Side-chain swaps in a minibinder against MraZ

The target is the transcriptional regulator MraZ: MDRFVSTYTMRLDAKGRVSIPAPYRTVLAKDGTDLLHCHPSLAEPALDAGGTSLMAEIEALIARYPPYSEAREELAAALYGTTEMLRIDPEGRVVLTESLKTHAAIADQVTFVGLGHKFRIWEPERFRAHLAEAREKVRQLRRSLGSGSGNEGSISG

The starting binder has 82 residues: SDEEERQARLSKRLKSLKAKLYIQLTVRGQLKKERRELDASDDDSEERLLFKVIHDDSIEKAEAKIKALEKDIGDVRRALAQ

Modelled complex:
């Protein structure tokens, strides 16, 4: 299966290395290399990471714009220009660069979040806050819709 | 001259605003694609539902940024035409 799924929280060791979750390493191994591609996410204060599927996505996004267009140049700088290739050691670990850690405010732990063809790397408290906001929105939505057949006393909120 | 300096500042601002707009348009497009992929999955776990909500919220934020950038670009273009 070529999909990154599930969420994993891992600690960085004393040398700043972090293990990539074993199921994710299985997906990455299909690329036939020991490289992880990683760049600052355009959408979240986090990192996007993956292998060949992530790079194919980046290429496809950029290719939507004509060669030499402003849009294409800006996207290439924002995506190709910020992508770092991190070597996965024999123990399945990577070292996050200082630039990447600063962008995502990563200190001693990360949370890996599978997104299918790629995964996202979060500072754990940022991710927890992100989920808490989403959970509150789900809770409000459920109150709005009610659990029964139009019980208006349970809607809104 | 002062008018040449004004035109240069406005042109530089216009270029910066357009760069931000291109990025936000791409972000919105990608978020919508990912949201459709989440809808196609048979995974109905709470985690997957939360990702759907997160994507919807991010799309809404991107749309708001796009609208604001389009307004600012219009204002700068009008100022340059004067």

Every structure and binding outcome here comes from computation, and none has been measured.

1. What do the binder swaps Tyr22Gln and Asp57Glu do? Prediction: The modelled interface deteriorates. In the binder's first helix, Tyr22 hydrogen-bonds to target Glu70 and rests against Glu70 and Ala71, whereas glutamine trades Glu70 for target Tyr65. In the second helix, position 57 keeps its salt bridge to target Lys137, although binder Lys61 loses its bridge to target Glu133. The missing ring may be the main cost. The starting design remains the parent sequence, on which the next step builds.

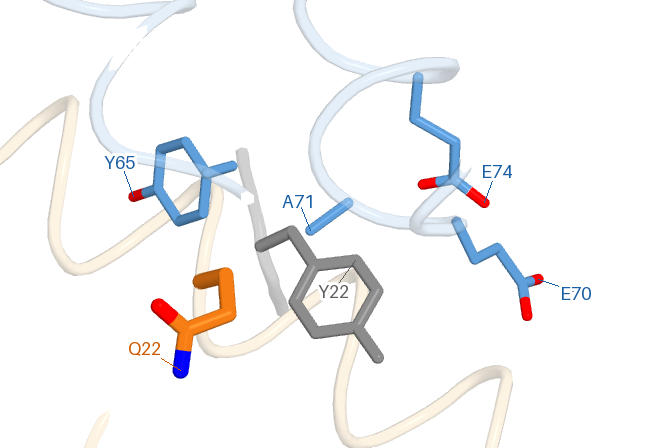
Tyr22Gln, with the old side chain gray, the new one orange, and target Tyr65, Glu70, Ala71 and Glu74 blue. In every panel, a dashed line is a polar contact in that particular model; a bond that most other predictions lack is treated as absent in the text.

2. How do Tyr22Arg, Leu50Phe and Lys61His fare together? Prediction: The modelled interface deteriorates, and the swaps are dropped. The original residues reach target Glu70 and Ala71 from the first helix and Leu131, Glu133, Ala134 and Arg135 from the second. The variant cannot be placed reliably on the target, so there are no new contacts to explain the result.

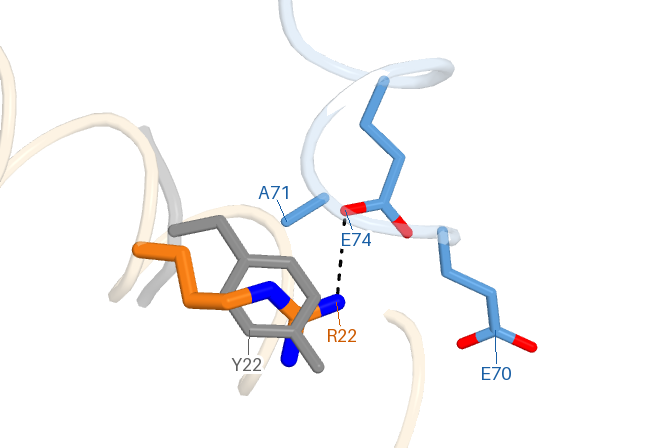
Tyr22Arg with target Glu70, Ala71 and Glu74.

3. What follows from Leu50Ala, Ile54Leu and Ser58Arg, all in the second helix? Prediction: The modelled interface improves. Ser58 hydrogen-bonds to target Glu44, while the longer, positive arginine forms salt bridges with both Glu44 and Glu133. Leu54 adds target Glu133 to its packing against His130 and Ala134, and Ala50 gives up target Leu131 but keeps Ala134 and Arg135. Pairing with both acids plausibly helps, though this step cannot divide the credit. All three swaps enter the parent sequence.

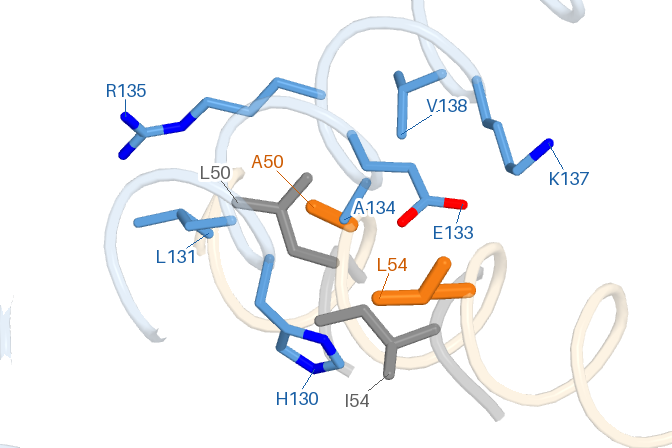
Ile54Leu and Leu50Ala with target His130, Leu131, Glu133, Ala134 and Arg135.

4. What does Glu37Asn do in the first helix? Prediction: The modelled interface is essentially unchanged. Asparagine keeps the hydrogen bond to target His117 and replaces a salt bridge to target Arg3 with a hydrogen bond to the backbone of target Leu115. The exchange seems about even, and Glu37 stays.

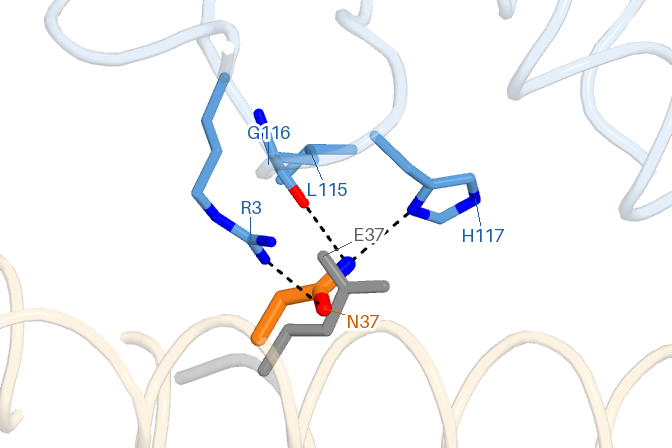
Glu37Asn with target Arg3, Leu115 and His117.

5. What happens with Val27Asn, Val53Ala and Asp57Ser? Prediction: The modelled interface deteriorates sharply. Position 27 still meets target Leu42 and Ala43, but now sets a polar amide against nonpolar side chains. Ala53 no longer reaches target Val138, and Ser57 loses the salt bridge to target Lys137. Each swap could contribute, and none is kept.

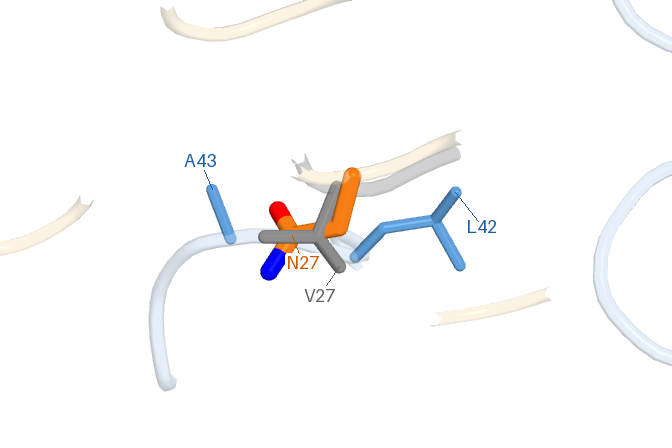
Val27Asn beside target Leu42 and Ala43.

6. How does Arg58Gly compare with the parent sequence? Prediction: With this swap, the modelled interface deteriorates. Glycine has no side chain to pair with target Glu44 and Glu133, and salt bridges elsewhere, to target Arg120 and Arg142, also disappear. This supports a role for the arginine's charge, though glycine may also loosen the helix. Arg58 stays.

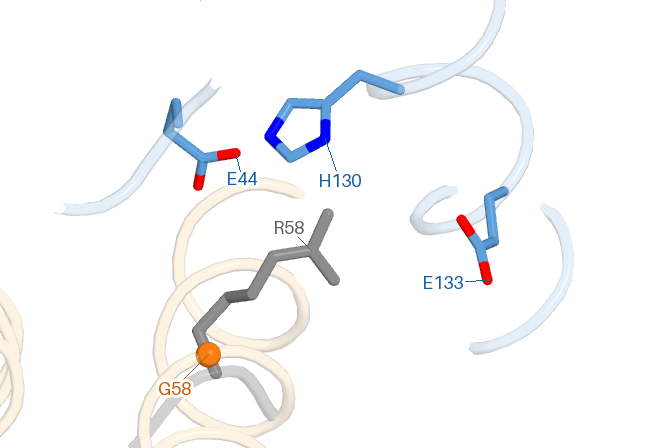
Arg58Gly with target Glu44, His130 and Glu133.

7. What comes of Lys15Arg, Ala19Leu and Glu34Val in the first helix? Prediction: The modelled interface deteriorates, so the parent sequence stands. Position 15 still only grazes target Glu70, and position 19 still rests on target Glu74. Val34 touches target Leu115 but forfeits the salt bridges to target Lys118 and Arg120, a likely cost. Binder Lys18 also loses its bridge to target Glu70.

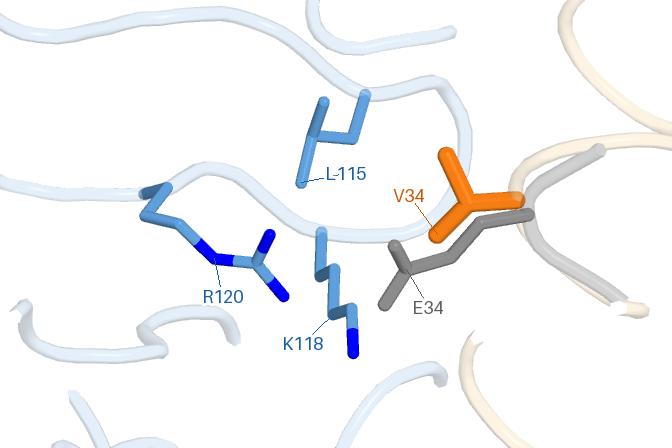
Glu34Val with target Leu115, Lys118 and Arg120.

8. What is the effect of Lys18Tyr with Leu54Phe? Prediction: The modelled interface deteriorates greatly. Lys18, in the first helix, pairs with target Glu70, whereas tyrosine finds no lasting partner. Phe54 keeps target His130 but shifts from Glu133 and Ala134 toward Glu44, and binder Arg58 loses its bridge to Glu133. Lost charge pairing and a bulky ring may both hurt. Neither swap is kept.

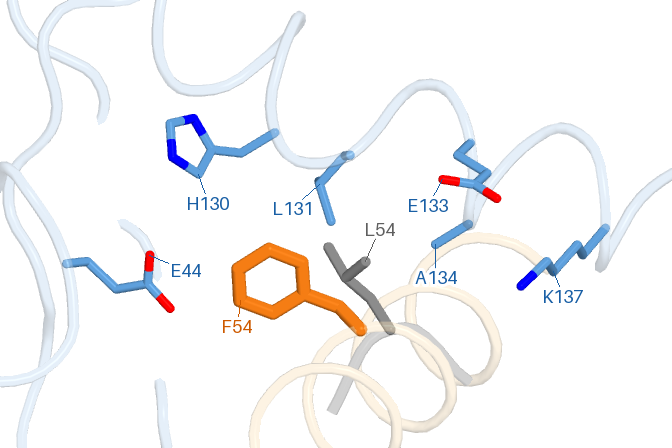
Leu54Phe with target Glu44, His130, Glu133 and Ala134.

9. What does Lys33Ile do in the first helix? Prediction: This swap improves the modelled interface. Lysine lies against target Glu57 and His117 without forming a salt bridge, while isoleucine lies against target Glu57 and Leu61. A branched hydrocarbon probably suits that leucine better than a flexible, charged chain does. Ile33 joins the parent sequence.

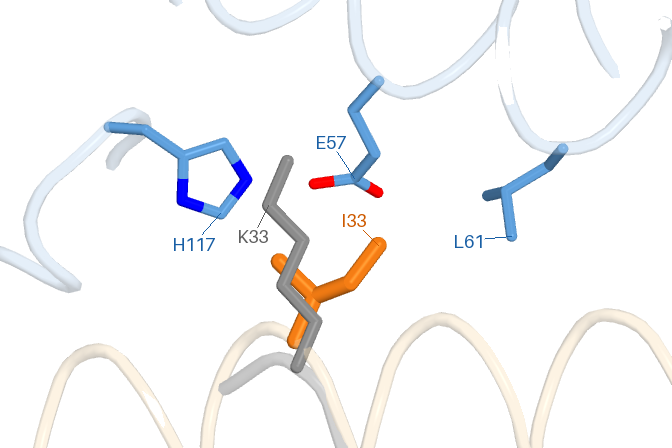
Lys33Ile with target Glu57, Leu61 and His117.

10. How does Val27Leu fare? Prediction: The modelled interface deteriorates. Valine touches both target Leu42 and Ala43, but leucine, despite being larger, touches only Ala43. Both side chains are nonpolar, so shape appears to matter here. Val27 stays.

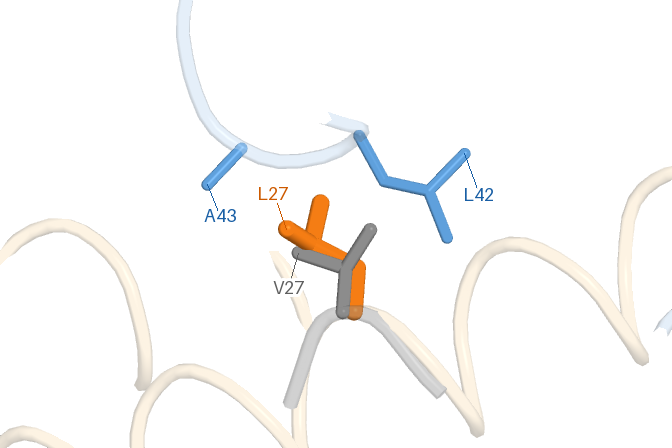
Val27Leu beside target Leu42 and Ala43.

11. What do Lys18Leu and Asp57Gln do together? Prediction: A large deterioration of the modelled interface follows. Leu18 loses the salt bridge to target Glu70, and Gln57 merely brushes target Lys137, with which aspartate pairs. Binder Lys15 takes up the bridge to Glu70, apparently without making up for neutralizing a charged contact on each helix. Both swaps are discarded.

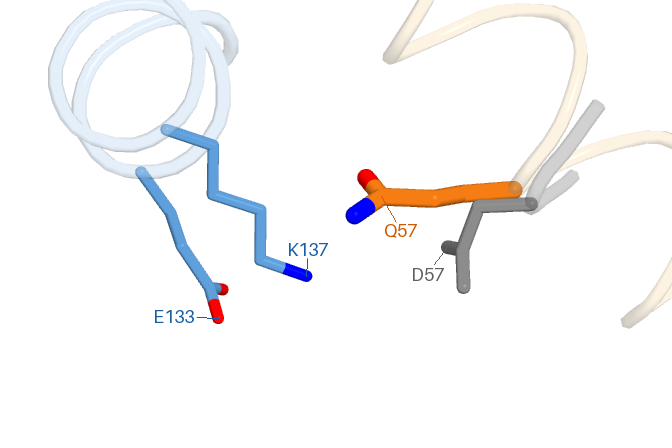
Asp57Gln with target Glu133 and Lys137.

12. What happens with Gln30Glu in the first helix? Prediction: The modelled interface deteriorates, and Gln30 stays. Glutamate keeps the packing against target Leu61 but loses the hydrogen bond to target Glu57. It also brings a negative charge close to target Asp48 and Glu57, making repulsion a likely cause.

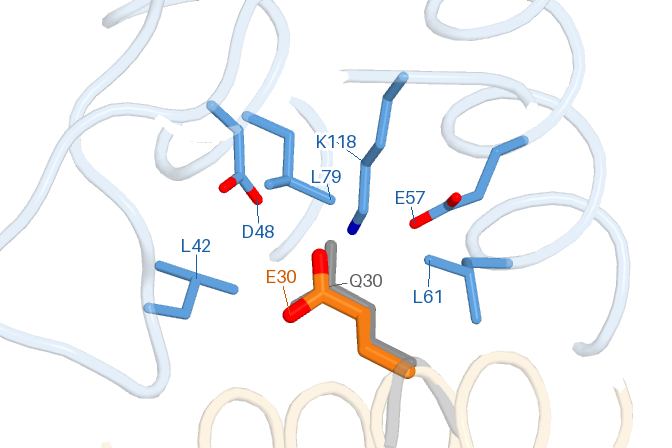
Gln30Glu with target Asp48, Glu57 and Leu61.

13. What about Ser1Gly with Gln30Thr? Prediction: Again the modelled interface deteriorates. Position 1, at the binder's tip, makes no stable target contact either way. Threonine preserves the hydrogen bond to target Glu57 but loses target Leu61, suggesting that glutamine's length matters as well as its neutrality. The parent sequence is retained.

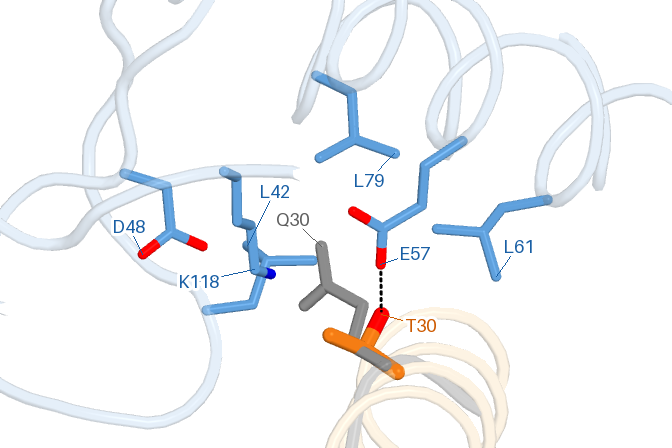
Gln30Thr with target Asp48, Glu57 and Leu61.

14. How do Thr26Met, Gln30Asp and Ser41Tyr fare? Prediction: Together they make the modelled interface deteriorate. In the first helix, Met26 adds target Ile62 and Leu79 to threonine's contacts with Leu42, Leu61 and Leu75. Tyr41, in the binder's loop, picks up target Val5. Asp30 gains a salt bridge to target Lys118, but leaves Glu57 and Leu61 and sits near the target's negative Asp48. The changes at position 30 may outweigh the added packing, and none of the swaps is kept.

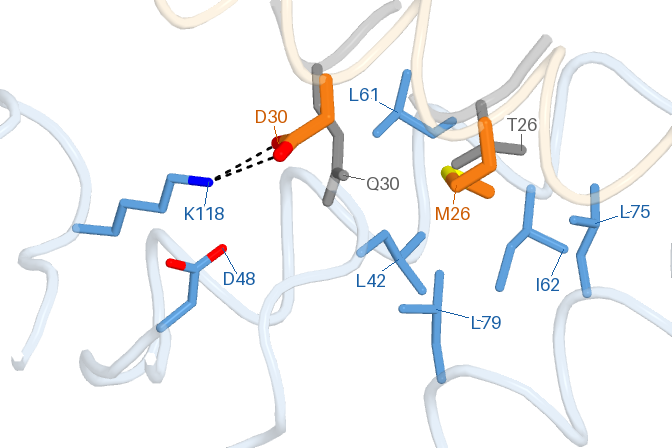
Thr26Met and Gln30Asp with target Asp48, Leu61, Ile62, Leu75, Leu79 and Lys118.

15. What does Ala19Lys do? Prediction: The modelled interface holds about level. Either residue rests against target Glu74, and lysine forms no salt bridge with it, which may be why the opposite charge brings no clear gain. Ala19 stays.

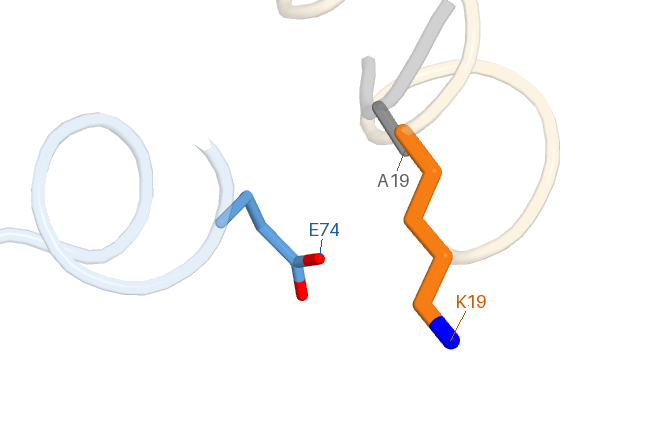
Ala19Lys beside target Glu74.

16. What follows from Tyr22Phe and Glu47Gln? Prediction: There is little change in the modelled interface. Phenylalanine keeps target Glu70 and Ala71 while losing Glu74, and position 47, in the second helix, touches target Leu131 either way. The hydroxyl at 22 and the charge at 47 both seem dispensable, but the parent sequence stays as it is.

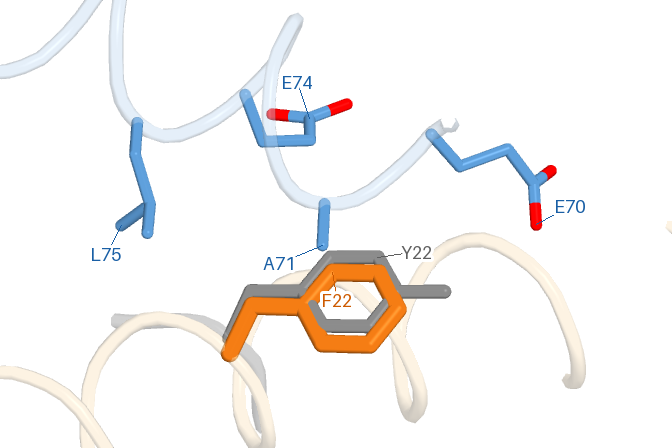
Tyr22Phe with target Glu70, Ala71, Glu74 and Leu75.

17. What do Leu25Glu and Thr26Ala do in the first helix? Prediction: The modelled interface improves. Leu25 hardly reaches target Tyr65, whereas glutamate hydrogen-bonds to it. Ala26 keeps target Leu75 but gives up Leu42 and Leu61, and binder Phe51 gains contact with target Ala134. The new hydrogen bond and alanine's preference for helices may both help, but neither swap is tested alone. Both are carried forward.

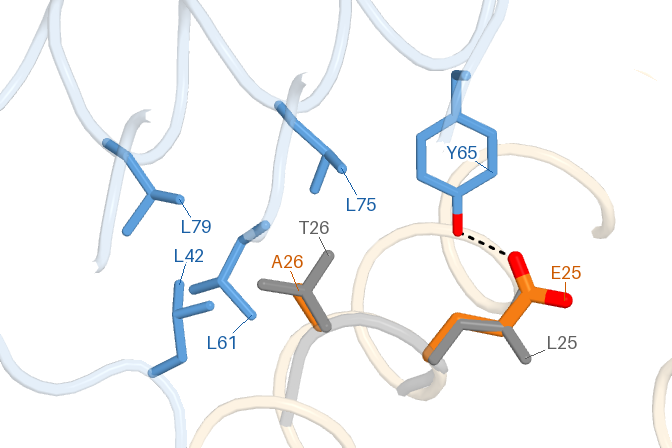
Leu25Glu and Thr26Ala with target Leu42, Leu61, Tyr65 and Leu75.

The best design comes from step 17 and carries Leu25Glu, Thr26Ala, Lys33Ile, Leu50Ala, Ile54Leu and Ser58Arg. Its interface is confidently modelled and predicted to be far better than the starting one.

Its sequence is: SDEEERQARLSKRLKSLKAKLYIQEAVRGQLKIERRELDASDDDSEERLAFKVLHDDRIEKAEAKIKALEKDIGDVRRALAQ

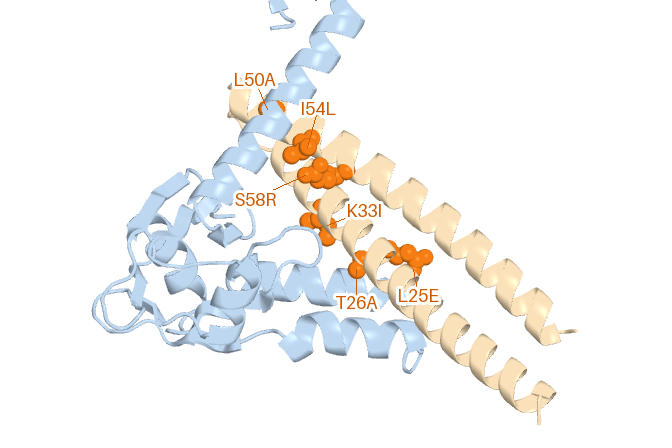
The whole final complex, with the target pale blue, the binder pale orange and side chains that differ from the start as orange spheres.

The predictions favor two helices that combine well-fitted nonpolar side chains with matched charges. On the binder's first helix, they favor an aromatic ring at 22 against target Glu70 and Ala71, valine at 27 against target Leu42 and Ala43, and isoleucine at 33. Position 30 does best with a long, neutral glutamine reaching target Glu57 and Leu61. Glu25, bonding to target Tyr65, is favored together with a small Ala26. Lys18 pairs with target Glu70, and Glu34 with target Lys118 and Arg120, though support for both comes from combined swaps.

On the second helix, the predictions favor arginine at 58, bridging target Glu44 and Glu133. Combined swaps also point to aspartate at 57 for target Lys137, and to Ala50, Val53 and Leu54 along the target helix from His130 to Leu141.

The predictions disfavor an acid or a shorter side chain at binder position 30, leucine at 27 and glycine at 58. Less certainly, they disfavor a polar residue at 27, a bulky ring at 54, losing the ring at 22, and removing the charges at 18, 34 or 57.